The target is the transcription elongation factor SPT4 homolog from rosids.

Target sequence: MASAPAQIPTSFGHELRACLRCRLVKTYDQFRESGCENCPFFKMDEDHERVVECTTPNFNGIISVMDPARSWAARWLRIGRFVPGCYTLAVSEALPEDLQNLCEEERVQYAPPKRV

Starting minibinder: SIERITADEAIRRYGKRPRHLAKILRKAQRSGLKATVAHEPDPEHNDVWVYVIVMGRLFIFEVPQ

Computed backbone of the complex, before any changes:
């Protein structure tokens, strides 16, 4: 099956968070209900502590990418292989070390935030 | 260069691809929020960039031509 799009944020305000691995932007409630569509191994659904550990409210800019495989911007932002959705341009925090280790165990890539 | 347009114009021109652009602008209208909308052609990549500012958030839409 072709990858299903992620949920689209249902609000504009302070409840938005960005996944620290893939930079997907959804509300806290959306992460709490369904987790991150790119990162099911984080198991954020129904787990407040995991949502808070794996996501951040400290992010800049939101880009809507509905065809990441065809988008040159998505390739530049290194989200071309992720599901369609809304992504932040940048997060300010790194994924906690324990969760970086989990990414390694799951054989998925993690890159710390760029300093540009 | 970046040029401002109305929310209704942006929905008409760009709202089919991506549909999320129209969804955001219509939600702002239903909520009584002001949205500032601008667009900028990118002929090098055959795209138009549409920028929406609402509630202090910047949303960016890449609209393929």
């Amino acid at each position: 099956m072709a990858s299903a799009p992620a949920q689209i944020p249902t609000s504009f305000g302070h409840e938005l968070r960005a996944c620290l691995r893939c930079r997907l932007v959804k509300t806290y409630d959306q992460f709490r209900e369904s987790g991150c569509e790119n990162c099911p191994f984080f198991k954020m659904d129904e787990d407040h502590e995991r949502v808070v550990e794996c996501t951040t409210p400290n992010f800049n800019g939101i880009i809507s990418v509905m065809d990441p495989a065809r988008s040159w911007a998505a390739r530049w932002l290194r989200i071309g292989r992720f599901v369609p959705g809304c992504y932040t341009l940048a997060v300010s925090e790194a994924l906690p070390e324990d969760l970086q280790n989990l990414c390694e165990e799951e054989r998925v890539q993690y890159a710390p935030p760029k300093r540009v | 260069s970046i040029e401002r347009i109305t929310a209704d114009e942006a929905i008409r021109r760009y709202g089919k691809r991506p549909r999320h652009l129209a969804k955001i602008l219509r939600k702002a209208q239903r909520s009584g929020l002001k949205a500032t909308v601008a667009h900028e052609p990118d002929p090098e990549h055959n795209d138009v960039w549409v920028y929406v500012i609402v509630m202090g958030r910047l949303f960016i839409f890449e609209v393929p031509q």

All structures and binding effects described here are predicted by computer, not measured in a laboratory.

## Arginine at 31

The binder's Ser31, in its second helix, has no steady contact with the target. How does arginine in place of Ser31 change affinity? It is predicted to lower it sharply, so the starting design remains the baseline. No reliable bound structure emerges, leaving the cause unclear.

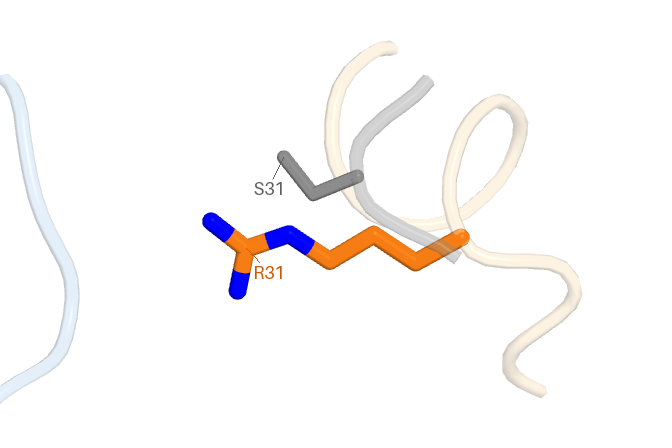
Arginine (orange) in place of Ser31 (gray), overlaid on the baseline pose, with no target residue (otherwise blue) near enough to draw. Only one of the repeated predictions is pictured each time, with dashes for its possible hydrogen bonds; some don't hold up in repeat predictions, and the text doesn't count them.

## Threonine at 45

His45, in a binder loop, rests against the target's Trp72. Is weaker binding expected with threonine in its place? Yes, binding is predicted to weaken, and histidine stays. The candidate cannot be placed on the target with confidence; perhaps threonine is too short to cover the tryptophan ring.

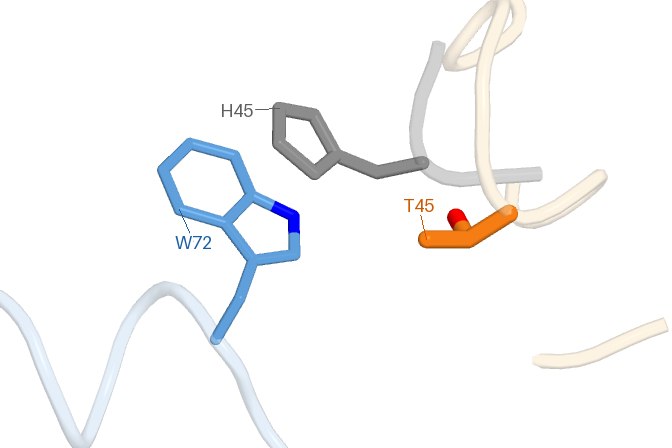
Threonine in place of His45, beside the target's Trp72.

## Isoleucine at 57

Arg57, on the binder's third strand, hydrogen-bonds to the target's backbone at Phe12 and Gly13 and touches its Leu16 and Phe59. What does isoleucine in place of Arg57 do? Predicted binding holds steady, and the baseline is kept. Isoleucine lies against the target's Phe12 and Ile62, so nonpolar contact may make up for the lost hydrogen bonds.

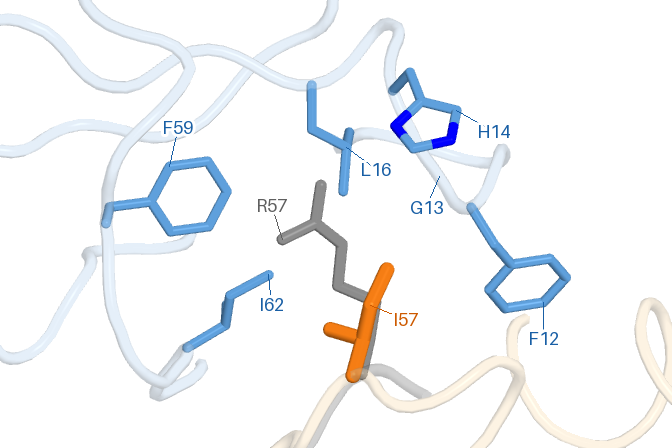
Isoleucine in place of Arg57, with target residues including Phe12, Leu16, Phe59 and Ile62.

## Phenylalanine at 54

Val54, on the binder's second strand, touches the target's Phe12. Is a candidate with phenylalanine in its place worse at binding? Yes, it is predicted to be worse, and valine stays. No dependable complex is modelled, possibly because the larger ring crowds the space that Phe12 occupies.

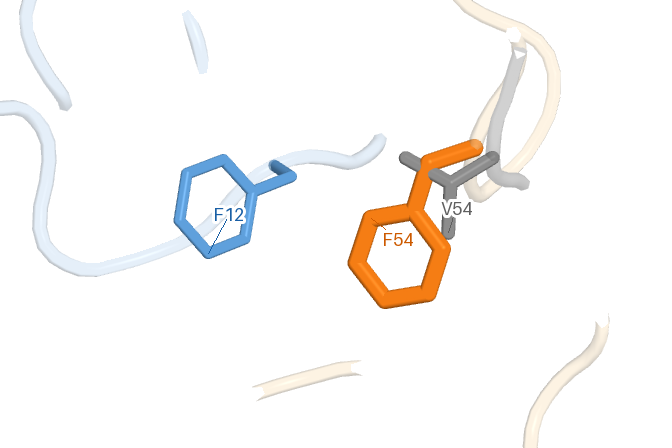
Phenylalanine in place of Val54, beside the target's Phe12.

## Valines at 20 and 60

His20, in the binder's second helix, touches the target's Ile8. The binder's Ile60, on the third strand, pairs its backbone with the target's Ile62 and Ser64 and leans on its Ile63. Suppose valine replaces both His20 and Ile60: is that an upgrade? No, the prediction is a large downgrade, and neither is kept. The binding arrangement becomes uncertain. Smaller side chains may leave gaps, but the two effects cannot be separated.

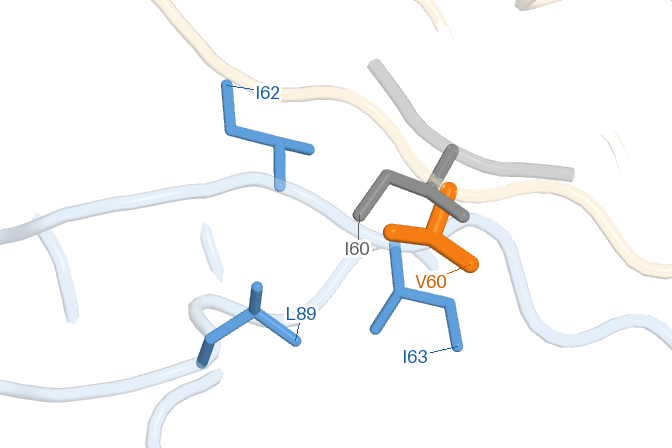
Valine in place of Ile60, with the target's Ile62, Ile63 and Leu89.

## Glutamate at 55

Met55, in a binder loop, also contacts the target's Phe12. How does glutamate in place of Met55 change affinity? It is expected to lower it, so methionine stays. The model finds no convincing fit, plausibly because a negative charge is costly to bury beside an aromatic ring.

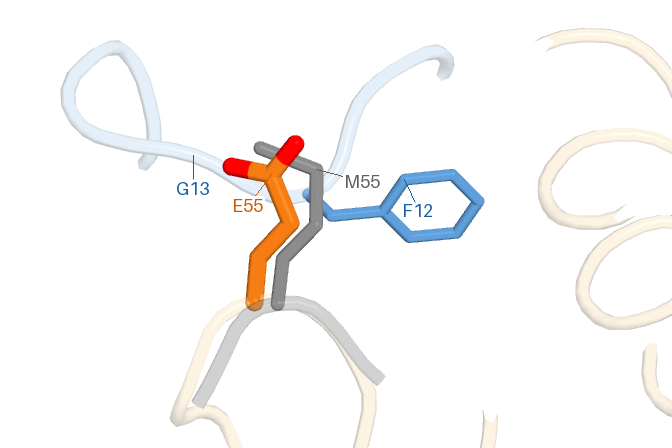
Glutamate in place of Met55, near the target's Phe12 and Gly13.

## Tryptophan at 59

The binder's Phe59, on the third strand, sits against the target's Phe12 and Ile62. Is weaker binding expected with tryptophan in its place? No, better binding is predicted, and this candidate becomes the baseline.

Tryptophan keeps both contacts and adds the target's Pro9 and Leu16, suggesting that its double ring fills this nonpolar patch more fully. Meanwhile, the binder's Arg57 leaves Leu16 and shifts its hydrogen bonds to the target's backbone at Pro57 and Phe59.

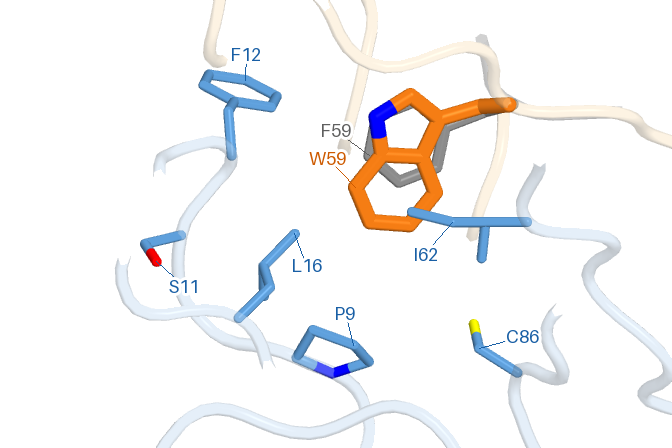
Tryptophan in place of the binder's Phe59, with target residues including Pro9, Phe12, Leu16 and Ile62.

## Leucine at 45, methionine at 58

The binder's His45 touches the target's Trp72, while Leu58, on the binder's third strand, pairs with the backbone of the target's Ile62. What do leucine in place of His45 and methionine in place of Leu58 do? Nothing notable to computed binding, so neither is adopted. Both contacts persist, though the binder's Trp49 loses touch with the target's Ile63. Leucine can apparently cover Trp72, and backbone pairing need not depend on one particular side chain.

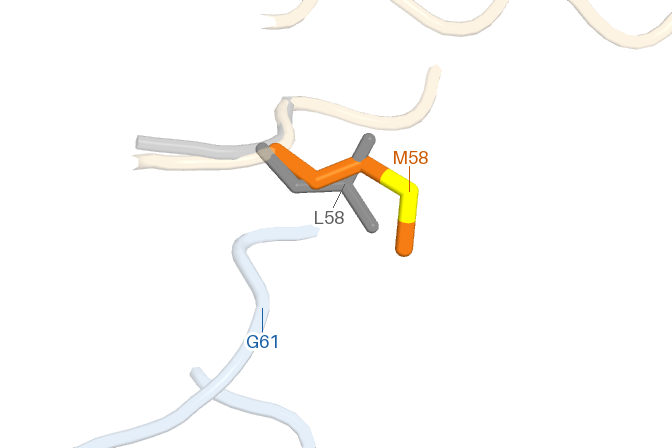
Methionine in place of Leu58, near the target's Gly61.

## Alanine at 61

Phe61, on the binder's third strand, lies against the target's Ser64. Is binding worse with alanine in its place? Yes, it is predicted to be far worse, and phenylalanine stays. No trustworthy pose results; a lone methyl group probably cannot supply the ring's packing.

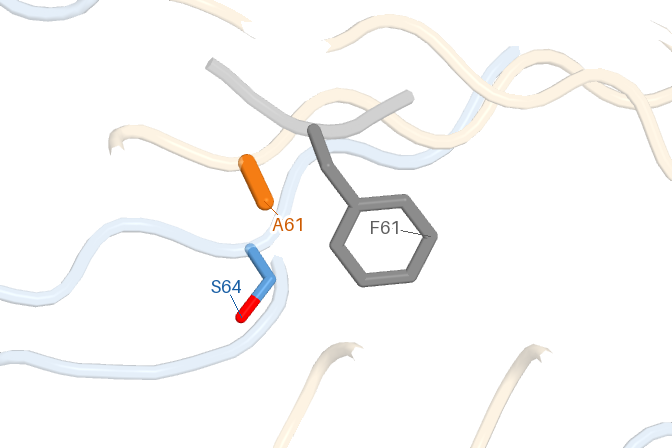
Alanine in place of Phe61, beside the target's Ser64.

## Aspartate at 60

Besides pairing with the target's strand, the binder's Ile60 now touches the target's Ile63 and Leu89. Suppose aspartate takes its place: is that an upgrade? No, it is a steep computed downgrade, and isoleucine stays. The complex is no longer confidently modelled. Aspartate generally suits strands poorly, and its charge is likely unwelcome among these oily neighbours.

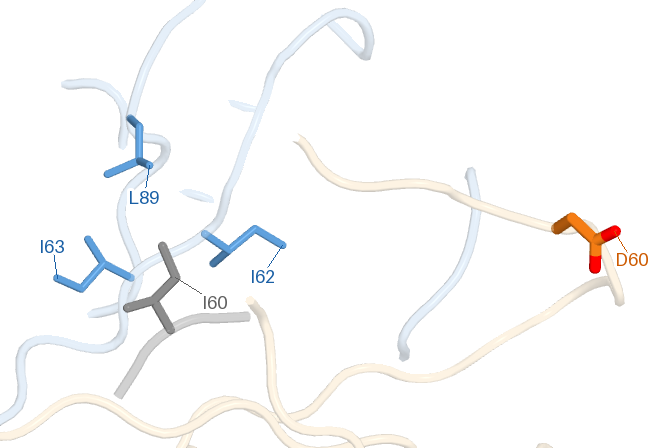
Aspartate in place of Ile60, overlaid on the baseline pose, with the target's Ile62, Ile63 and Leu89.

## Arginines at 27 and 31

In the binder's second helix, Lys27 hydrogen-bonds to the target's Thr10 backbone and touches its Phe12, while Ser31 has no steady partner. How does arginine in place of both change affinity? It is predicted to raise it, and the pair joins the baseline.

Arg27 bonds to the target's Pro9 backbone and contacts Thr10 and Phe12, while Arg31 takes over the bond to Thr10. The binder's Arg57 loses its bonds to the target's backbone, and Trp59 loses the target's Leu16. Two long hydrogen-bond donors may hold this target loop better than one. Since Arg31 alone fares badly in the starting design, its effect seems to depend on context, perhaps Arg27 or Trp59.

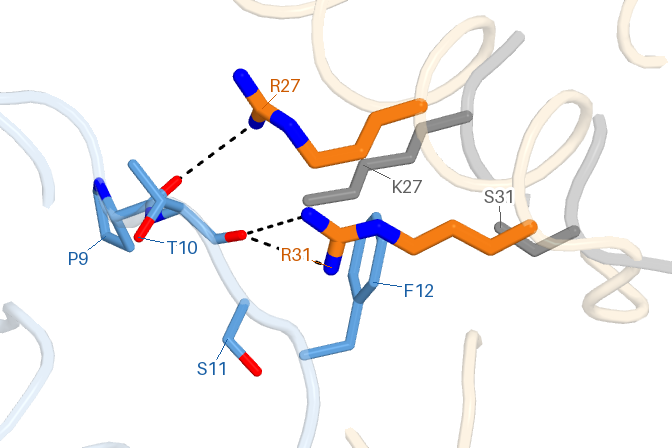
Arginines in place of Lys27 and Ser31, with the target's Pro9, Thr10, Ser11 and Phe12.

## Tyrosine at 27, alanine at 58

The binder's Arg27 engages the target's Pro9, Thr10 and Phe12, and Leu58 pairs with the target's Ile62. Is weaker binding expected with tyrosine in place of Arg27 and alanine in place of Leu58? Yes, binding is predicted to weaken, and the baseline stands.

Ala58 preserves the pairing, but Tyr27 retains only Phe12. The binder's Arg31 loses its hydrogen bond, and its Ala28 and Leu33 part from Phe12. This suggests a loosened hold on the loop, though neither substitution is tested alone.

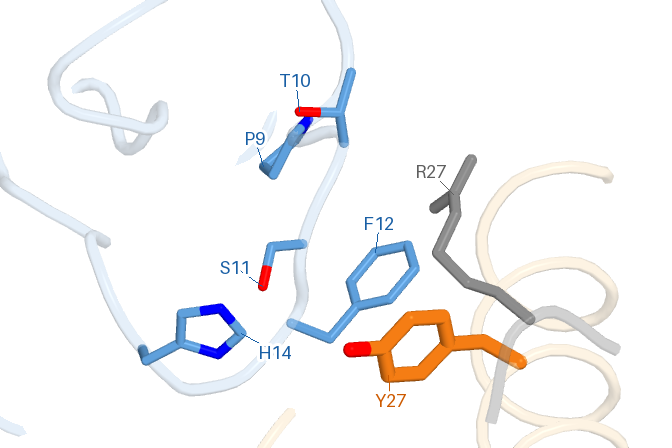
Tyrosine in place of Arg27, with target residues including Pro9, Thr10 and Phe12.

## Asparagine at 18

Pro18, in a binder loop, touches the target's Met66. What does asparagine in place of Pro18 do? It strengthens predicted binding and is carried forward. Asn18 keeps Met66 and hydrogen-bonds to the target's Ser64, which proline's side chain cannot do. That bond may explain the gain, along with new contacts from the binder's His20 and Arg57 to the target's Gly85 and Leu16, respectively.

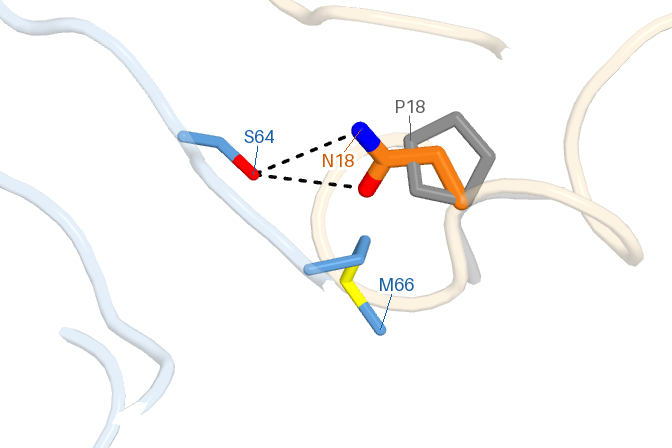
Asparagine in place of Pro18, with the target's Ser64 and Met66.

## Tyrosine at 42

Asp42, on the binder's first strand, only grazes the target's Trp72. Is binding worse with tyrosine in its place? Yes, modelled binding is worse, so aspartate stays. Tyrosine makes similarly faint contact, while the binder's Trp49 loses the target's Ile63. That same loss accompanies an earlier neutral result, so the contacts offer little explanation.

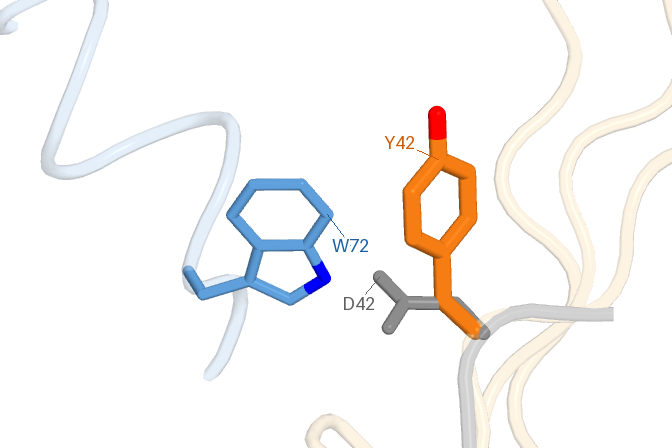
Tyrosine in place of Asp42, near the target's Trp72.

## Threonine at 55

The binder's Met55 rests on the target's Phe12. Suppose threonine takes its place: is that an upgrade? No, the prediction is more of a wash, and methionine stays. Threonine hydrogen-bonds to the Phe12 backbone, which may offset the lost packing without introducing glutamate's charge.

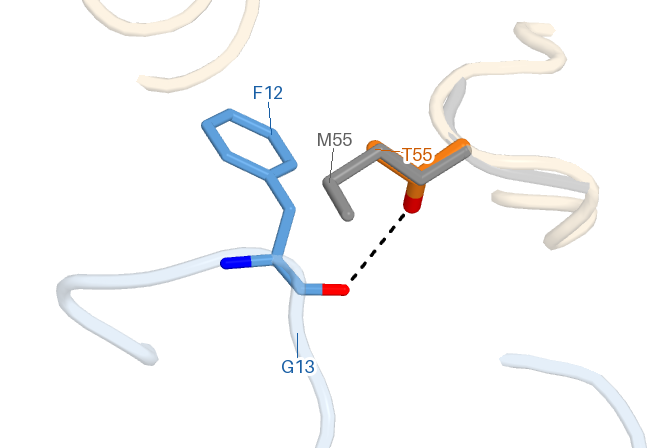
Threonine in place of Met55, with the target's Phe12 and Gly13.

## Methionine at 35

Ala35, in a binder loop, makes no lasting contact with the target. How does methionine in place of Ala35 change affinity? It is predicted to raise it, giving a new baseline. Methionine has no steady target partner either, so contacts do not explain the gain.

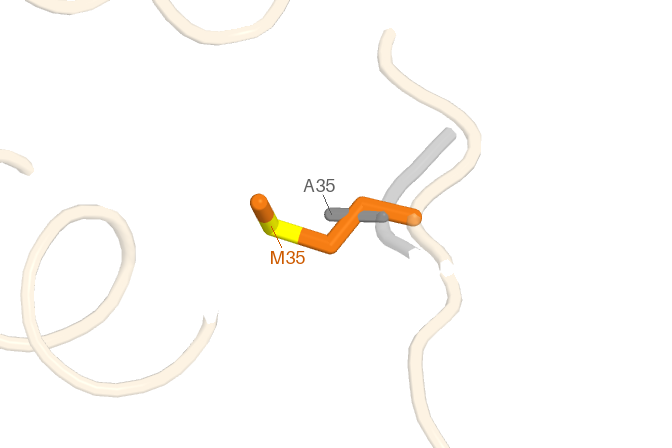
Methionine in place of Ala35, with no target residue near enough to draw.

## Phenylalanine at 28

Ala28, in the binder's second helix, touches the target's Phe12. Is weaker binding expected with phenylalanine in its place? Yes, binding is predicted to be much weaker, and alanine stays. The new ring meets Phe12, but the binder's Ile24, Leu33 and Val54 all lose it. The added bulk probably pushes Phe12 out of its pocket.

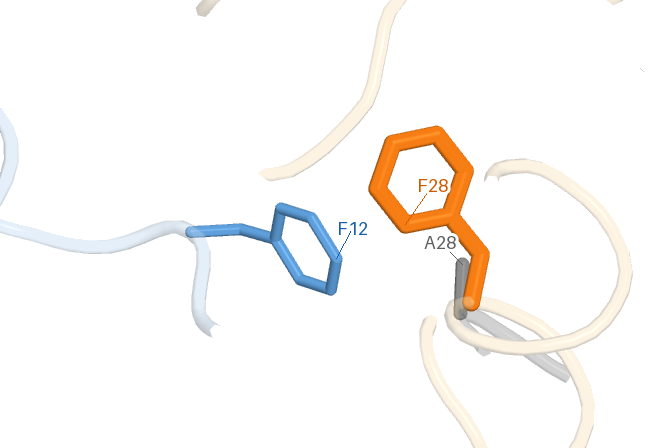
Phenylalanine in place of Ala28, beside the target's Phe12.

## What the target wants

The best design overall carries Asn18, Arg27, Arg31, Met35 and Trp59. It has a confidently modelled interface and is predicted to bind far better than the start.

Final sequence: SIERITADEAIRRYGKRNRHLAKILRRAQRRGLKMTVAHEPDPEHNDVWVYVIVMGRLWIFEVPQ

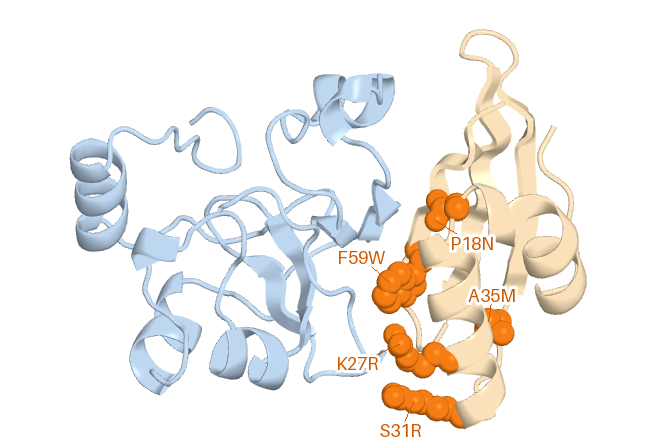
The final complex, with the target pale blue, the binder pale orange and the substituted side chains as orange spheres.

The predictions favor a nonpolar pocket around the target's Phe12, built from the binder's Ile24, Ala28, Leu33, Val54, Met55 and Trp59. A large ring suits position 59, while 28 and 54 are best left small. Position 55 tolerates neutral threonine better than glutamate, and nearby 57 accepts arginine or isoleucine. Arginines at 27 and 31, taken together, supply hydrogen bonds to the target loop's backbone.

They also favor backbone pairing through binder positions 58 and 60, with isoleucine at 60 and phenylalanine at 61, plus asparagine at 18 to reach the target's Ser64. Around the target's Trp72, the binder keeps His45, Asp47 and Trp49, with leucine apparently tolerated at 45. Methionine is favored at 35 for reasons unknown.

The changes to avoid, by these predictions, are aromatic bulk at binder positions 28, 42 or 54, negative charge at 55 or 60, short side chains at 45 or 61, and arginine at 31 on its own.